# Fitting an antibody to a helical transposase surface

How can a binder cover exposed nonpolar side chains while satisfying the charged and polar groups between them? That is the problem posed by a largely helical site on the transposase IS116/IS110/IS902 C-terminal domain-containing protein of Bacteroides gallinaceum.

Target: MVTQLSKEVRYKKNMELIRSIPGIGLITGITFLVEIEDITRFQSNDKFAGFIGIIPCCHSSGEKDNKGEMTPRGQVNMKAALIESSWIAARVDPVLTLSFNKYCRRMESNKAIIRIARKLSNRIYFVLTKQTKYVCGVVQ

Starting antibody Fv: VH: QVQLQESGPGLVKPSETLSLTCAVSGYSSSSAYIWGWIRQPPGKGLEWIGSISYSGSTNYNPSLKSRVTISVDTSKNQFSLKLSSVTAADTAVYYCAGANILTPYFDNWGQGTLVTVSS VL: QSVLTQPPSVSAAPGQKVTISCSGSSSNIGRGPLSWYQQLPGTAPKRLIYDASRRSSGIPDRFSGSKSGTSATLGITGLQTGDEADYYCGTLDGAFEWVFGGGTKLEIK

Co-folded model of the target and the binder:
Amino acid sequence: MVTQLSKEVRYKKNMELIRSIPGIGLITGITFLVEIEDITRFQSNDKFAGFIGIIPCCHSSGEKDNKGEMTPRGQVNMKAALIESSWIAARVDPVLTLSFNKYCRRMESNKAIIRIARKLSNRIYFVLTKQTKYVCGVVQ
Amino acid sequence: QVQLQESGPGLVKPSETLSLTCAVSGYSSSSAYIWGWIRQPPGKGLEWIGSISYSGSTNYNPSLKSRVTISVDTSKNQFSLKLSSVTAADTAVYYCAGANILTPYFDNWGQGTLVTVSS
Amino acid sequence: QSVLTQPPSVSAAPGQKVTISCSGSSSNIGRGPLSWYQQLPGTAPKRLIYDASRRSSGIPDRFSGSKSGTSATLGITGLQTGDEADYYCGTLDGAFEWVFGGGTKLEIK
């Protein structure tokens, strides 16, 4: 039986994991963990990114049977939080700084930051599915 | 399409709190914005005071941080500035402004409101 | 807090060209989006340039911008008396804080 204490311990651990990613702070962590609930509901990085709204949605996903659809307001909240974190990450994470600068040579910054947002979503998916803190160079 | 309008008292006494509100219209709920306050003392340059993001995160100019509070009231489509313990040095034109989070450049500005700090 | 340095003033005759510089650091201009604003007397600032070189809608092509390393430049050609204004550069620094330059007064003589 899952107790209230075991839910609180799992939530606290997941907050430590997600916040280990450079650029992700308390507000983004809370926003994501509240909306995700259980990361294993997403079969892939692509399905997770589609759930956030940073790539086109995968319309053959099985999540719609389980009321897995996020409200339009909830998706805007997650997407906005991720983009905000992406602007921070592109400035404080050397790998993402290099990627952002390379993208900016061939596209507008508003498109480049979405590429960074995708990289951050992949990192979030990794730390939550593997239950391990982020280590530079582990995910792309 | 996003329009902003500052409001609040034009005269504030020293040591009191300056309080301004920015009304936002033309805002689409499908777009996330950063809302900011910028001031300009007479004859001087622009100074960013602080901002509040769609998620509620605030960022403040370090030189003002101990005296600044920015908040948002989504039910009224408004955001506000409180600046405590004002002196004559806080006399300025105060602007509210907005930036789409994908393009974090303040591209929508209010007309500005002069606040004078005087006895 | 980051500092962006602009010359206090520049002047030129009608029809000529002028450049306005903005100097910063690797933590602001070097990494962040950069914009230029025009402030006509008695008005709110108006964004001229974003992403260092892209003109806002309705801005004529005689306004141009560029960025190299930790410096940016606003160029204005075919100067008109209506261009007499204060010009500000602005950017987002590594602490997610907006920074403006001190401003440059353009005089048309």
């Amino acid at each position: 039986m899952v107790t209230q204490l075991s839910k609180e311990v799992r939530y606290k651990k997941n907050m430590e994991l997600i916040r280990s990613i450079p650029g992700i702070g308390l507000i983004t962590g809370i926003t994501f963990l509240v909306e995700i609930e259980d990361i294993t509901r997403f079969q892939s990085n692509d399905k997770f990114a589609g759930f956030i709204g940073i790539i086109p949605c995968c319309h053959s996903s099985g999540e719609k049977d389980n009321k897995g659809e996020m409200t339009p307001r909830g998706q805007v909240n997650m997407k906005a939080a991720l983009i905000e974190s992406s602007w921070i990450a592109a400035r404080v994470d050397p790998v993402l700084t290099l990627s952002f600068n390379k993208y900016c040579r061939r596209m507008e910054s508003n498109k480049a930051i979405i590429r960074i947002a995708r990289k951050l979503s992949n990192r979030i998916y990794f730390v939550l599915t593997k239950q391990t803190k982020y280590v530079c160079g582990v995910v792309q | 399409q996003v329009q902003l309008q500052e409001s609040g008292p034009g005269l504030v006494k020293p040591s009191e709190t300056l309080s301004l509100t920015c009304a936002v219209s033309g805002y689409s709920s499908s777009s996330a914005y950063i809302w900011g306050w910028i001031r300009q003392p007479p004859g001087k340059g622009l100074e960013w005071i602080g901002s509040i993001s769609y998620s509620g995160s605030t960022n403040y100019n370090p030189s003002l941080k101990s005296r600044v509070t920015i908040s948002v009231d989504t039910s009224k489509n408004q955001f506000s500035l409180k600046l405590s313990s004002v002196t004559a040095a806080d006399t300025a034109v105060y602007y509210c402004a907005g930036a789409n989070i994908l393009t974090p450049y303040f591209d929508n500005w209010g007309q500005g409101t002069l606040v004078t700090v005087s006895s | 807090q980051s500092v962006l340095t602009q010359p206090p003033s520049v002047s030129a005759a009608p029809g000529q060209k002028v450049t306005i510089s903005c100097s910063g650091s690797s933590s602001n201009i070097g990494r962040g989006p950069l914009s230029w604003y025009q402030q006509l007397p008695g008005t709110a600032p108006k964004r001229l340039i974003y992403d260092a070189s892209r003109r806002s809608s309705g801005i004529p092509d005689r306004f141009s911008g560029s960025k190299s390393g930790t410096s940016a430049t606003l160029g204005i050609t075919g100067l008109q008396t209506g261009d007499e204004a204060d010009y500000y550069c602005g950017t987002l620094d590594g602490a997610f804080e907006w920074v403006f330059g001190g401003g440059t007064k353009l005089e048309i003589k």

All structures and outcomes here are computed rather than measured, with effects on binding inferred by scoring modelled interfaces.

HC and LC mark the binder's heavy and light chains, and residues without either label belong to the target. Numbering is sequential along each chain. Each step modifies the incumbent, the best design so far, which is replaced only when a variant ranks higher.

## Step 1

What happens with LC Gly32Gln in CDR-L1 and LC Phe96Met in CDR-L3?

Prediction: The pair ranks lower than the starting design. LC Gln32 gains packing against Arg91, but LC Met96 rests on Ile88, whereas the phenylalanine covered Glu84 and Trp87. Losing that aromatic contact may outweigh the gain.

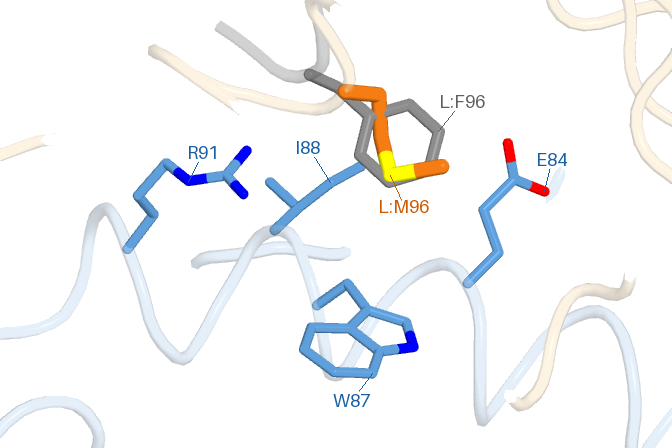
LC Phe96Met near Glu84, Trp87 and Ile88, with the old side chain gray, the new one orange and target residues blue. These views use one predicted model apiece and draw its polar contacts as dashes; the description keeps to bonds found in a majority of the models.

## Step 2

How does LC Asp51His in CDR-L2 fare?

Prediction: It is far inferior by the score. The aspartate hydrogen-bonds to the side chain and backbone of Ser109, which apparently matters more than its proximity to negatively charged Glu108. The histidine variant cannot be placed reliably.

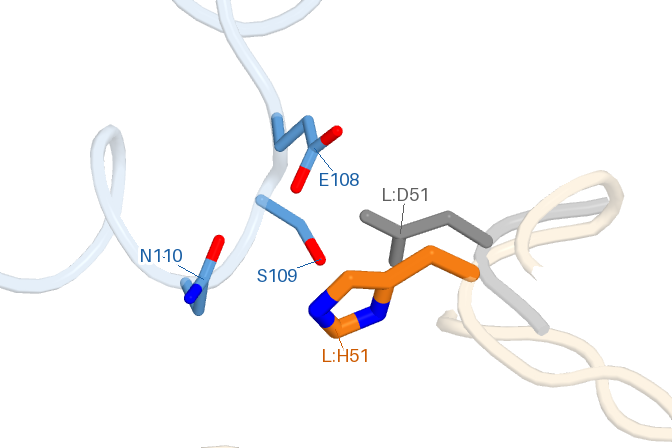
LC Asp51His beside Glu108, Ser109 and Asn110.

## Step 3

What follows from HC Ile101Ser and HC Leu102Ser in CDR-H3?

Prediction: The design ranks lower. HC Ser101 keeps the backbone hydrogen bond to Trp87 but loses packing on Ile83 and Glu84, while HC Ser102 trades Ile83 and Ile114 for Asn110. CDR-H2 hydrogen bonds to Asn77 and Glu84 also disappear. Serines seem too small and polar for this patch.

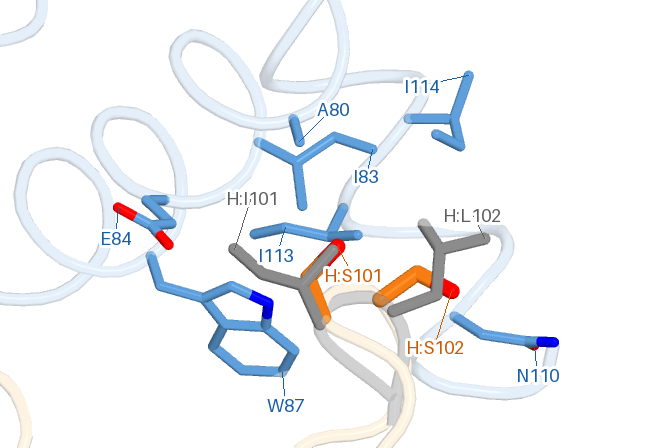
HC Ile101Ser and HC Leu102Ser near Ile83, Trp87 and Ile114.

## Step 4

Where does HC Ser29Trp in CDR-H1, with LC Leu92Glu in CDR-L3, rank?

Prediction: Far lower, with no dependable pose. HC Ser29 only grazes Arg73 and Val76, and LC Leu92 has no stable target contact, so the contacts leave this drop unexplained.

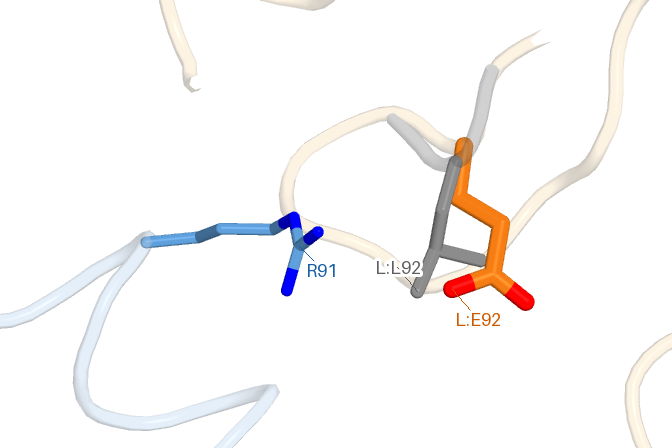
LC Leu92Glu near Arg91, overlaid on the incumbent's pose.

## Step 5

What do LC Arg54His in CDR-L2 and LC Asp93Leu in CDR-L3 do together?

Prediction: The variant is superior by the score and becomes the incumbent. LC His54 still packs against Glu108, without the former salt bridge. LC Leu93 makes a backbone hydrogen bond to Arg91, which the aspartate only brushed, and LC Ser27 adds another. These bonds may more than repay the lost bridge.

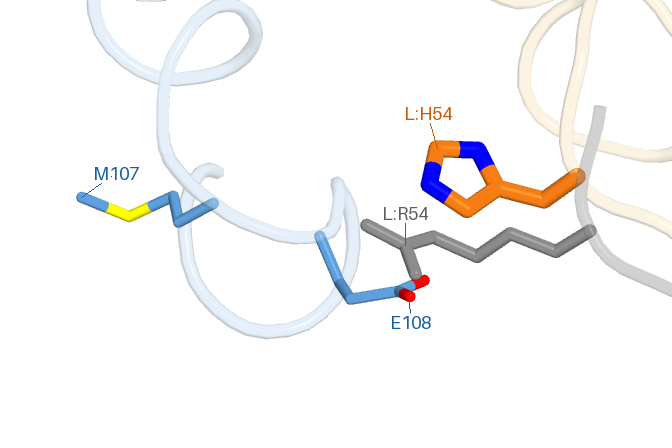
LC Arg54His beside Met107 and Glu108.

## Step 6

How do HC Thr103Phe in CDR-H3 and LC Gly32Ser in CDR-L1 compare with the incumbent?

Prediction: They rank far lower, and the pose is uncertain. HC Thr103 lies at the edge of Asn110, and LC Gly32 at the edge of Arg91. Crowding by the ring or loss of glycine's flexibility could be responsible.

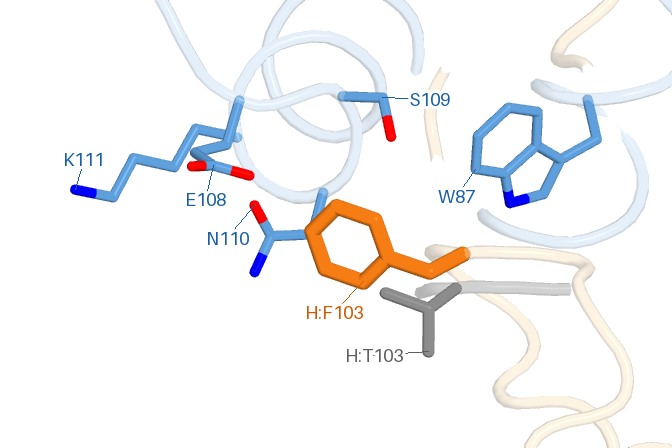
HC Thr103Phe near Ser109 and Asn110, overlaid on the incumbent's pose.

## Step 7

What is the effect of HC Ser53Asp and HC Tyr54Phe in CDR-H2?

Prediction: By the score, the pair is far inferior, and no reliable pose emerges. HC Ser53 hydrogen-bonds to Glu84, while HC Tyr54 lies against Val76, Asn77 and Ala80. Aspartate plausibly repels Glu84, though the missing tyrosine hydroxyl may contribute.

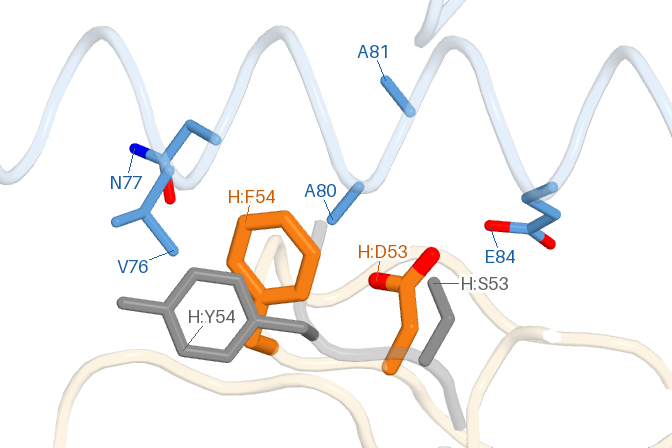
HC Ser53Asp and HC Tyr54Phe near Asn77 and Glu84, overlaid on the incumbent's pose.

## Step 8

What about LC Tyr50Asn in the framework with LC Asp51Glu next door?

Prediction: This design ranks lower. LC Asn50 loses a faint contact with Glu108. LC Glu51 still hydrogen-bonds to the Ser109 side chain but misses its backbone, suggesting that the acid's length matters.

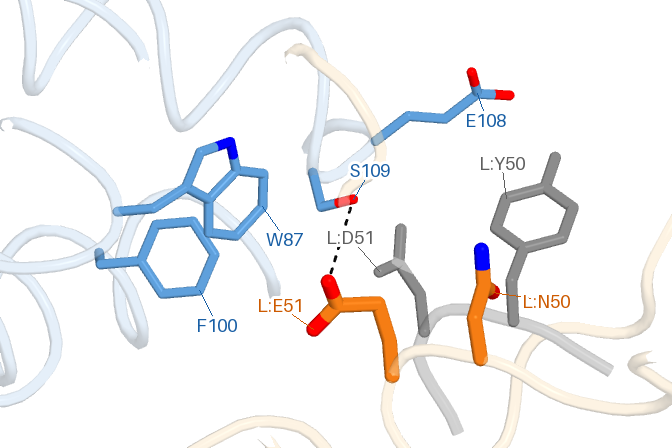
LC Tyr50Asn and LC Asp51Glu near Glu108 and Ser109.

## Step 9

How does the score respond to LC Arg31Tyr in CDR-L1?

Prediction: It is essentially unchanged, so the incumbent stays. Tyrosine packs against Arg91, replacing a hydrogen bond to that residue's backbone and packing on Thr97, apparently an even exchange.

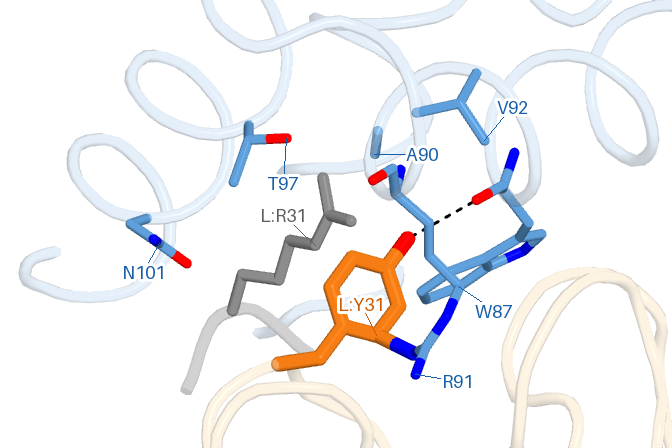
LC Arg31Tyr near Arg91 and Thr97.

## Step 10

What comes of LC Pro33Tyr in CDR-L1 with LC Phe96Asn in CDR-L3?

Prediction: The combination is inferior by the score. LC Tyr33 keeps Trp87, reaches Arg91 and Phe100, and hydrogen-bonds to the Ala90 backbone. LC Asn96 bonds to Arg91 but leaves Glu84 and Trp87. Bonds from LC Ser27 to Arg91 and from LC Asp51 to the Ser109 backbone also vanish, so the losses seem to dominate.

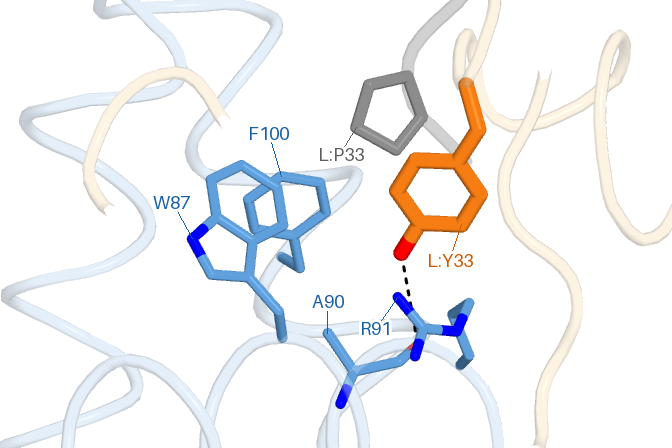
LC Pro33Tyr among Trp87, Ala90, Arg91 and Phe100.

## Step 11

How does LC Pro33Leu fare alone?

Prediction: It ranks higher and is carried forward. Proline and leucine both pack on Trp87, so the contacts reveal no clear cause. Leucine may simply fit the indole ring more closely.

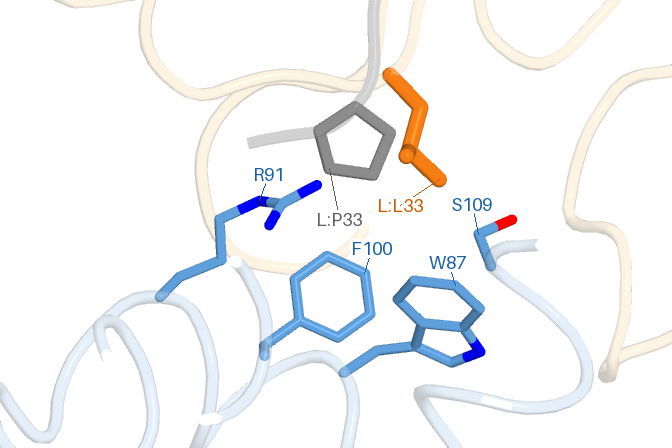
LC Pro33Leu near Trp87 and Phe100.

## Step 12

What results from HC Gly56Pro in CDR-H2 and HC Leu102Arg in CDR-H3?

Prediction: A far lower rank. HC Arg102 retains packing on Ile83 and Ile114 and bonds to the Asn110 backbone, but brings positive charge near Lys79. HC position 56 still makes no stable contact, while HC Tyr54 shifts from Val76 and Asn77 to Ala81. Repulsion and loop distortion are both plausible causes.

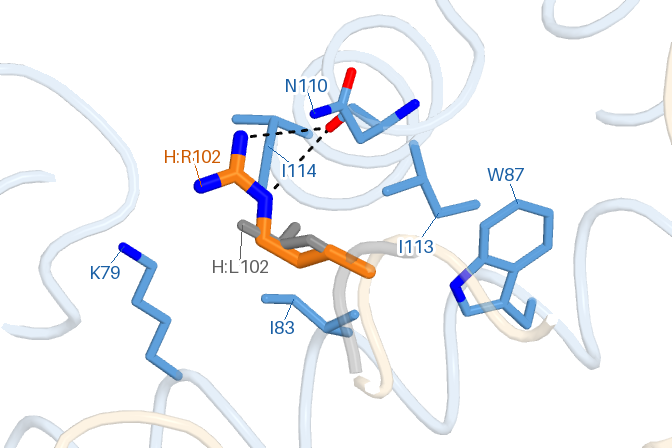
HC Leu102Arg among Lys79, Ile83, Asn110 and Ile114.

## Step 13

Where do HC Ser57Arg in CDR-H2 and HC Leu102Val leave the design?

Prediction: About level with the incumbent, which stays. HC Arg57 turns marginal contacts into a salt bridge with Glu84 and a hydrogen bond to Thr28. HC Val102 keeps Ile83 but exchanges Ile114 for Asn110. The substitutions may offset each other, or both may be neutral.

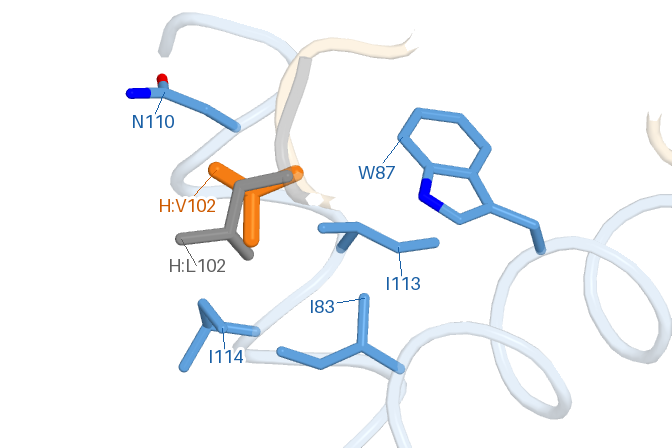
HC Leu102Val near Ile83, Asn110 and Ile114.

## Step 14

What does HC Leu102Asn do by itself?

Prediction: It makes the design far inferior by the score, with no trustworthy pose. Asparagine is close to leucine in size but polar, which suggests that the contact with Ile83 and Ile114 depends on hydrophobicity.

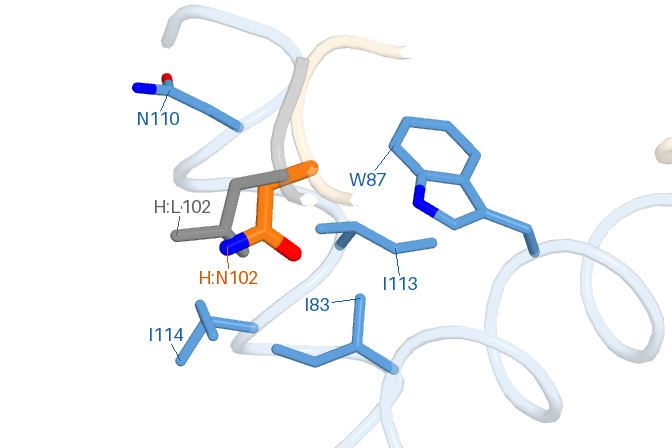
HC Leu102Asn near Ile83 and Ile114, overlaid on the incumbent's pose.

## Step 15

How do HC Ile101Thr and LC Leu33Ile perform together?

Prediction: They rank far lower. HC Thr101 keeps its backbone bond to Trp87 but stops packing on Ile83 and Glu84. LC Ile33 loses Trp87 and only skims Arg91. Added polarity, altered branching or both could account for the lost packing.

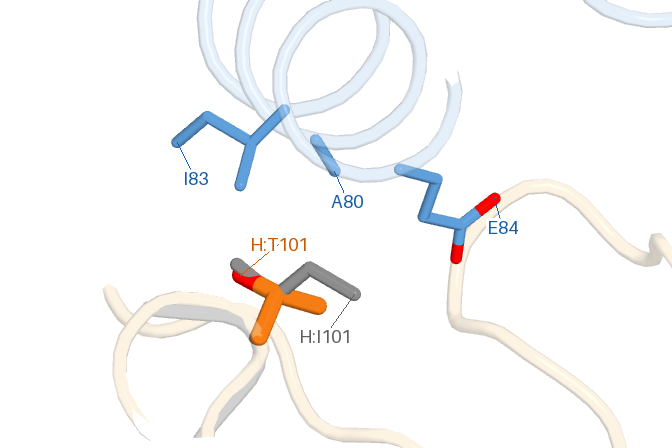
HC Ile101Thr beside Ala80, Ile83 and Glu84.

## Step 16

What happens with HC Ala32Ile in CDR-H1 and HC Thr103Ser in CDR-H3?

Prediction: The pair is superior by the score, and both substitutions are kept. Where alanine hardly reached Ala80, HC Ile32 packs against Val76, Lys79 and Ala80. HC Ser103 gives up a faint Asn110 contact. Meanwhile HC Ile101 gains Ala80, HC Leu102 gains Asn110, and LC Tyr50 hydrogen-bonds to Glu108. Broader packing probably helps, though neither substitution is tested alone.

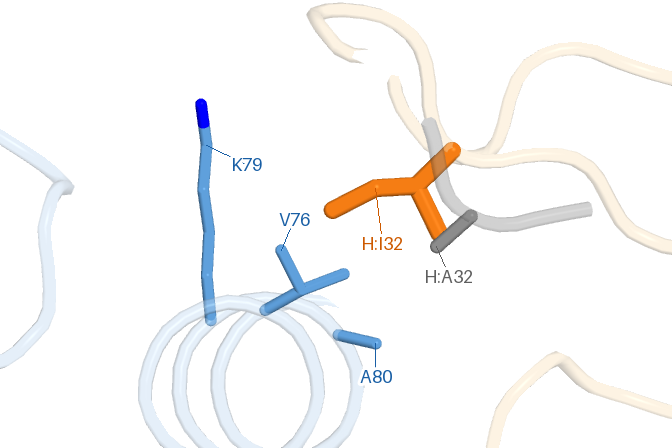
HC Ala32Ile beside Val76, Lys79 and Ala80.

## Step 17

What follows from HC Leu102Ser with LC Gly94His in CDR-L3?

Prediction: The variant ranks lower. HC Ser102 retains Asn110 but loses Ile83 and Ile114, and LC His94 lacks the glycine's backbone hydrogen bond to Arg91. Either loss could matter.

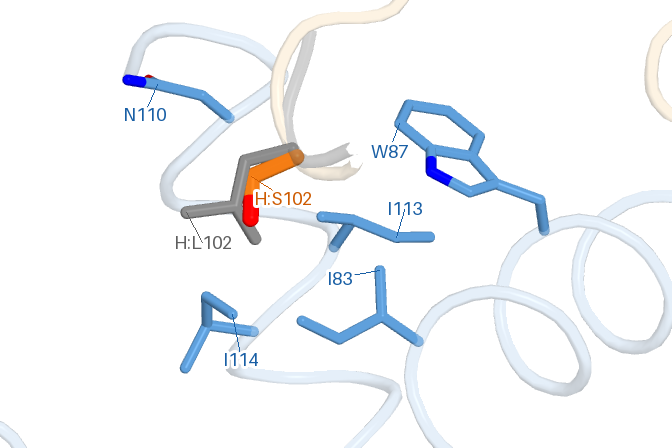
HC Leu102Ser near Ile83, Asn110 and Ile114.

## The resulting design

The best design comes from step 16 and carries HC Ala32Ile, HC Thr103Ser, LC Pro33Leu, LC Arg54His and LC Asp93Leu. It ranks far higher than the start, and its interface is predicted with confidence.

Final Fv: VH: QVQLQESGPGLVKPSETLSLTCAVSGYSSSSIYIWGWIRQPPGKGLEWIGSISYSGSTNYNPSLKSRVTISVDTSKNQFSLKLSSVTAADTAVYYCAGANILSPYFDNWGQGTLVTVSS VL: QSVLTQPPSVSAAPGQKVTISCSGSSSNIGRGLLSWYQQLPGTAPKRLIYDASHRSSGIPDRFSGSKSGTSATLGITGLQTGDEADYYCGTLLGAFEWVFGGGTKLEIK

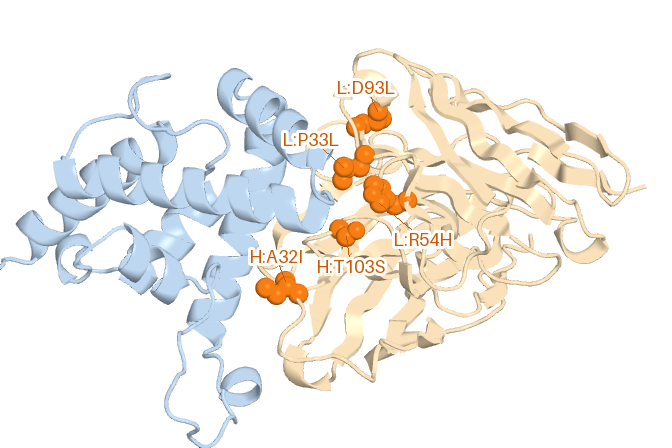
The final complex, with the target pale blue, the binder pale orange and substituted side chains as orange spheres.

## What this target wants

The predictions favor a nonpolar center: HC Ile101 and HC Leu102 over Ile83 and its neighbors, HC Ile32 and HC Tyr54 over Val76 and Ala80, and LC Leu33, LC Phe96 and HC Pro104 around Trp87. Around it they favor well-placed hydrogen bonds, from a small hydroxyl at HC 53 to Glu84, a short acid at LC 51 to Ser109, and the CDR-L3 backbone to Arg91.

Single substitutions give the clearest evidence, supporting leucine at HC 102 and LC 33 and aspartate at LC 51, while LC 31 accepts arginine or tyrosine. With less certainty where substitutions come in pairs, the predictions argue against polar or charged side chains at HC 101 and HC 102, an acid facing Glu84, bulk at HC 103, and removal of the ring at LC 96.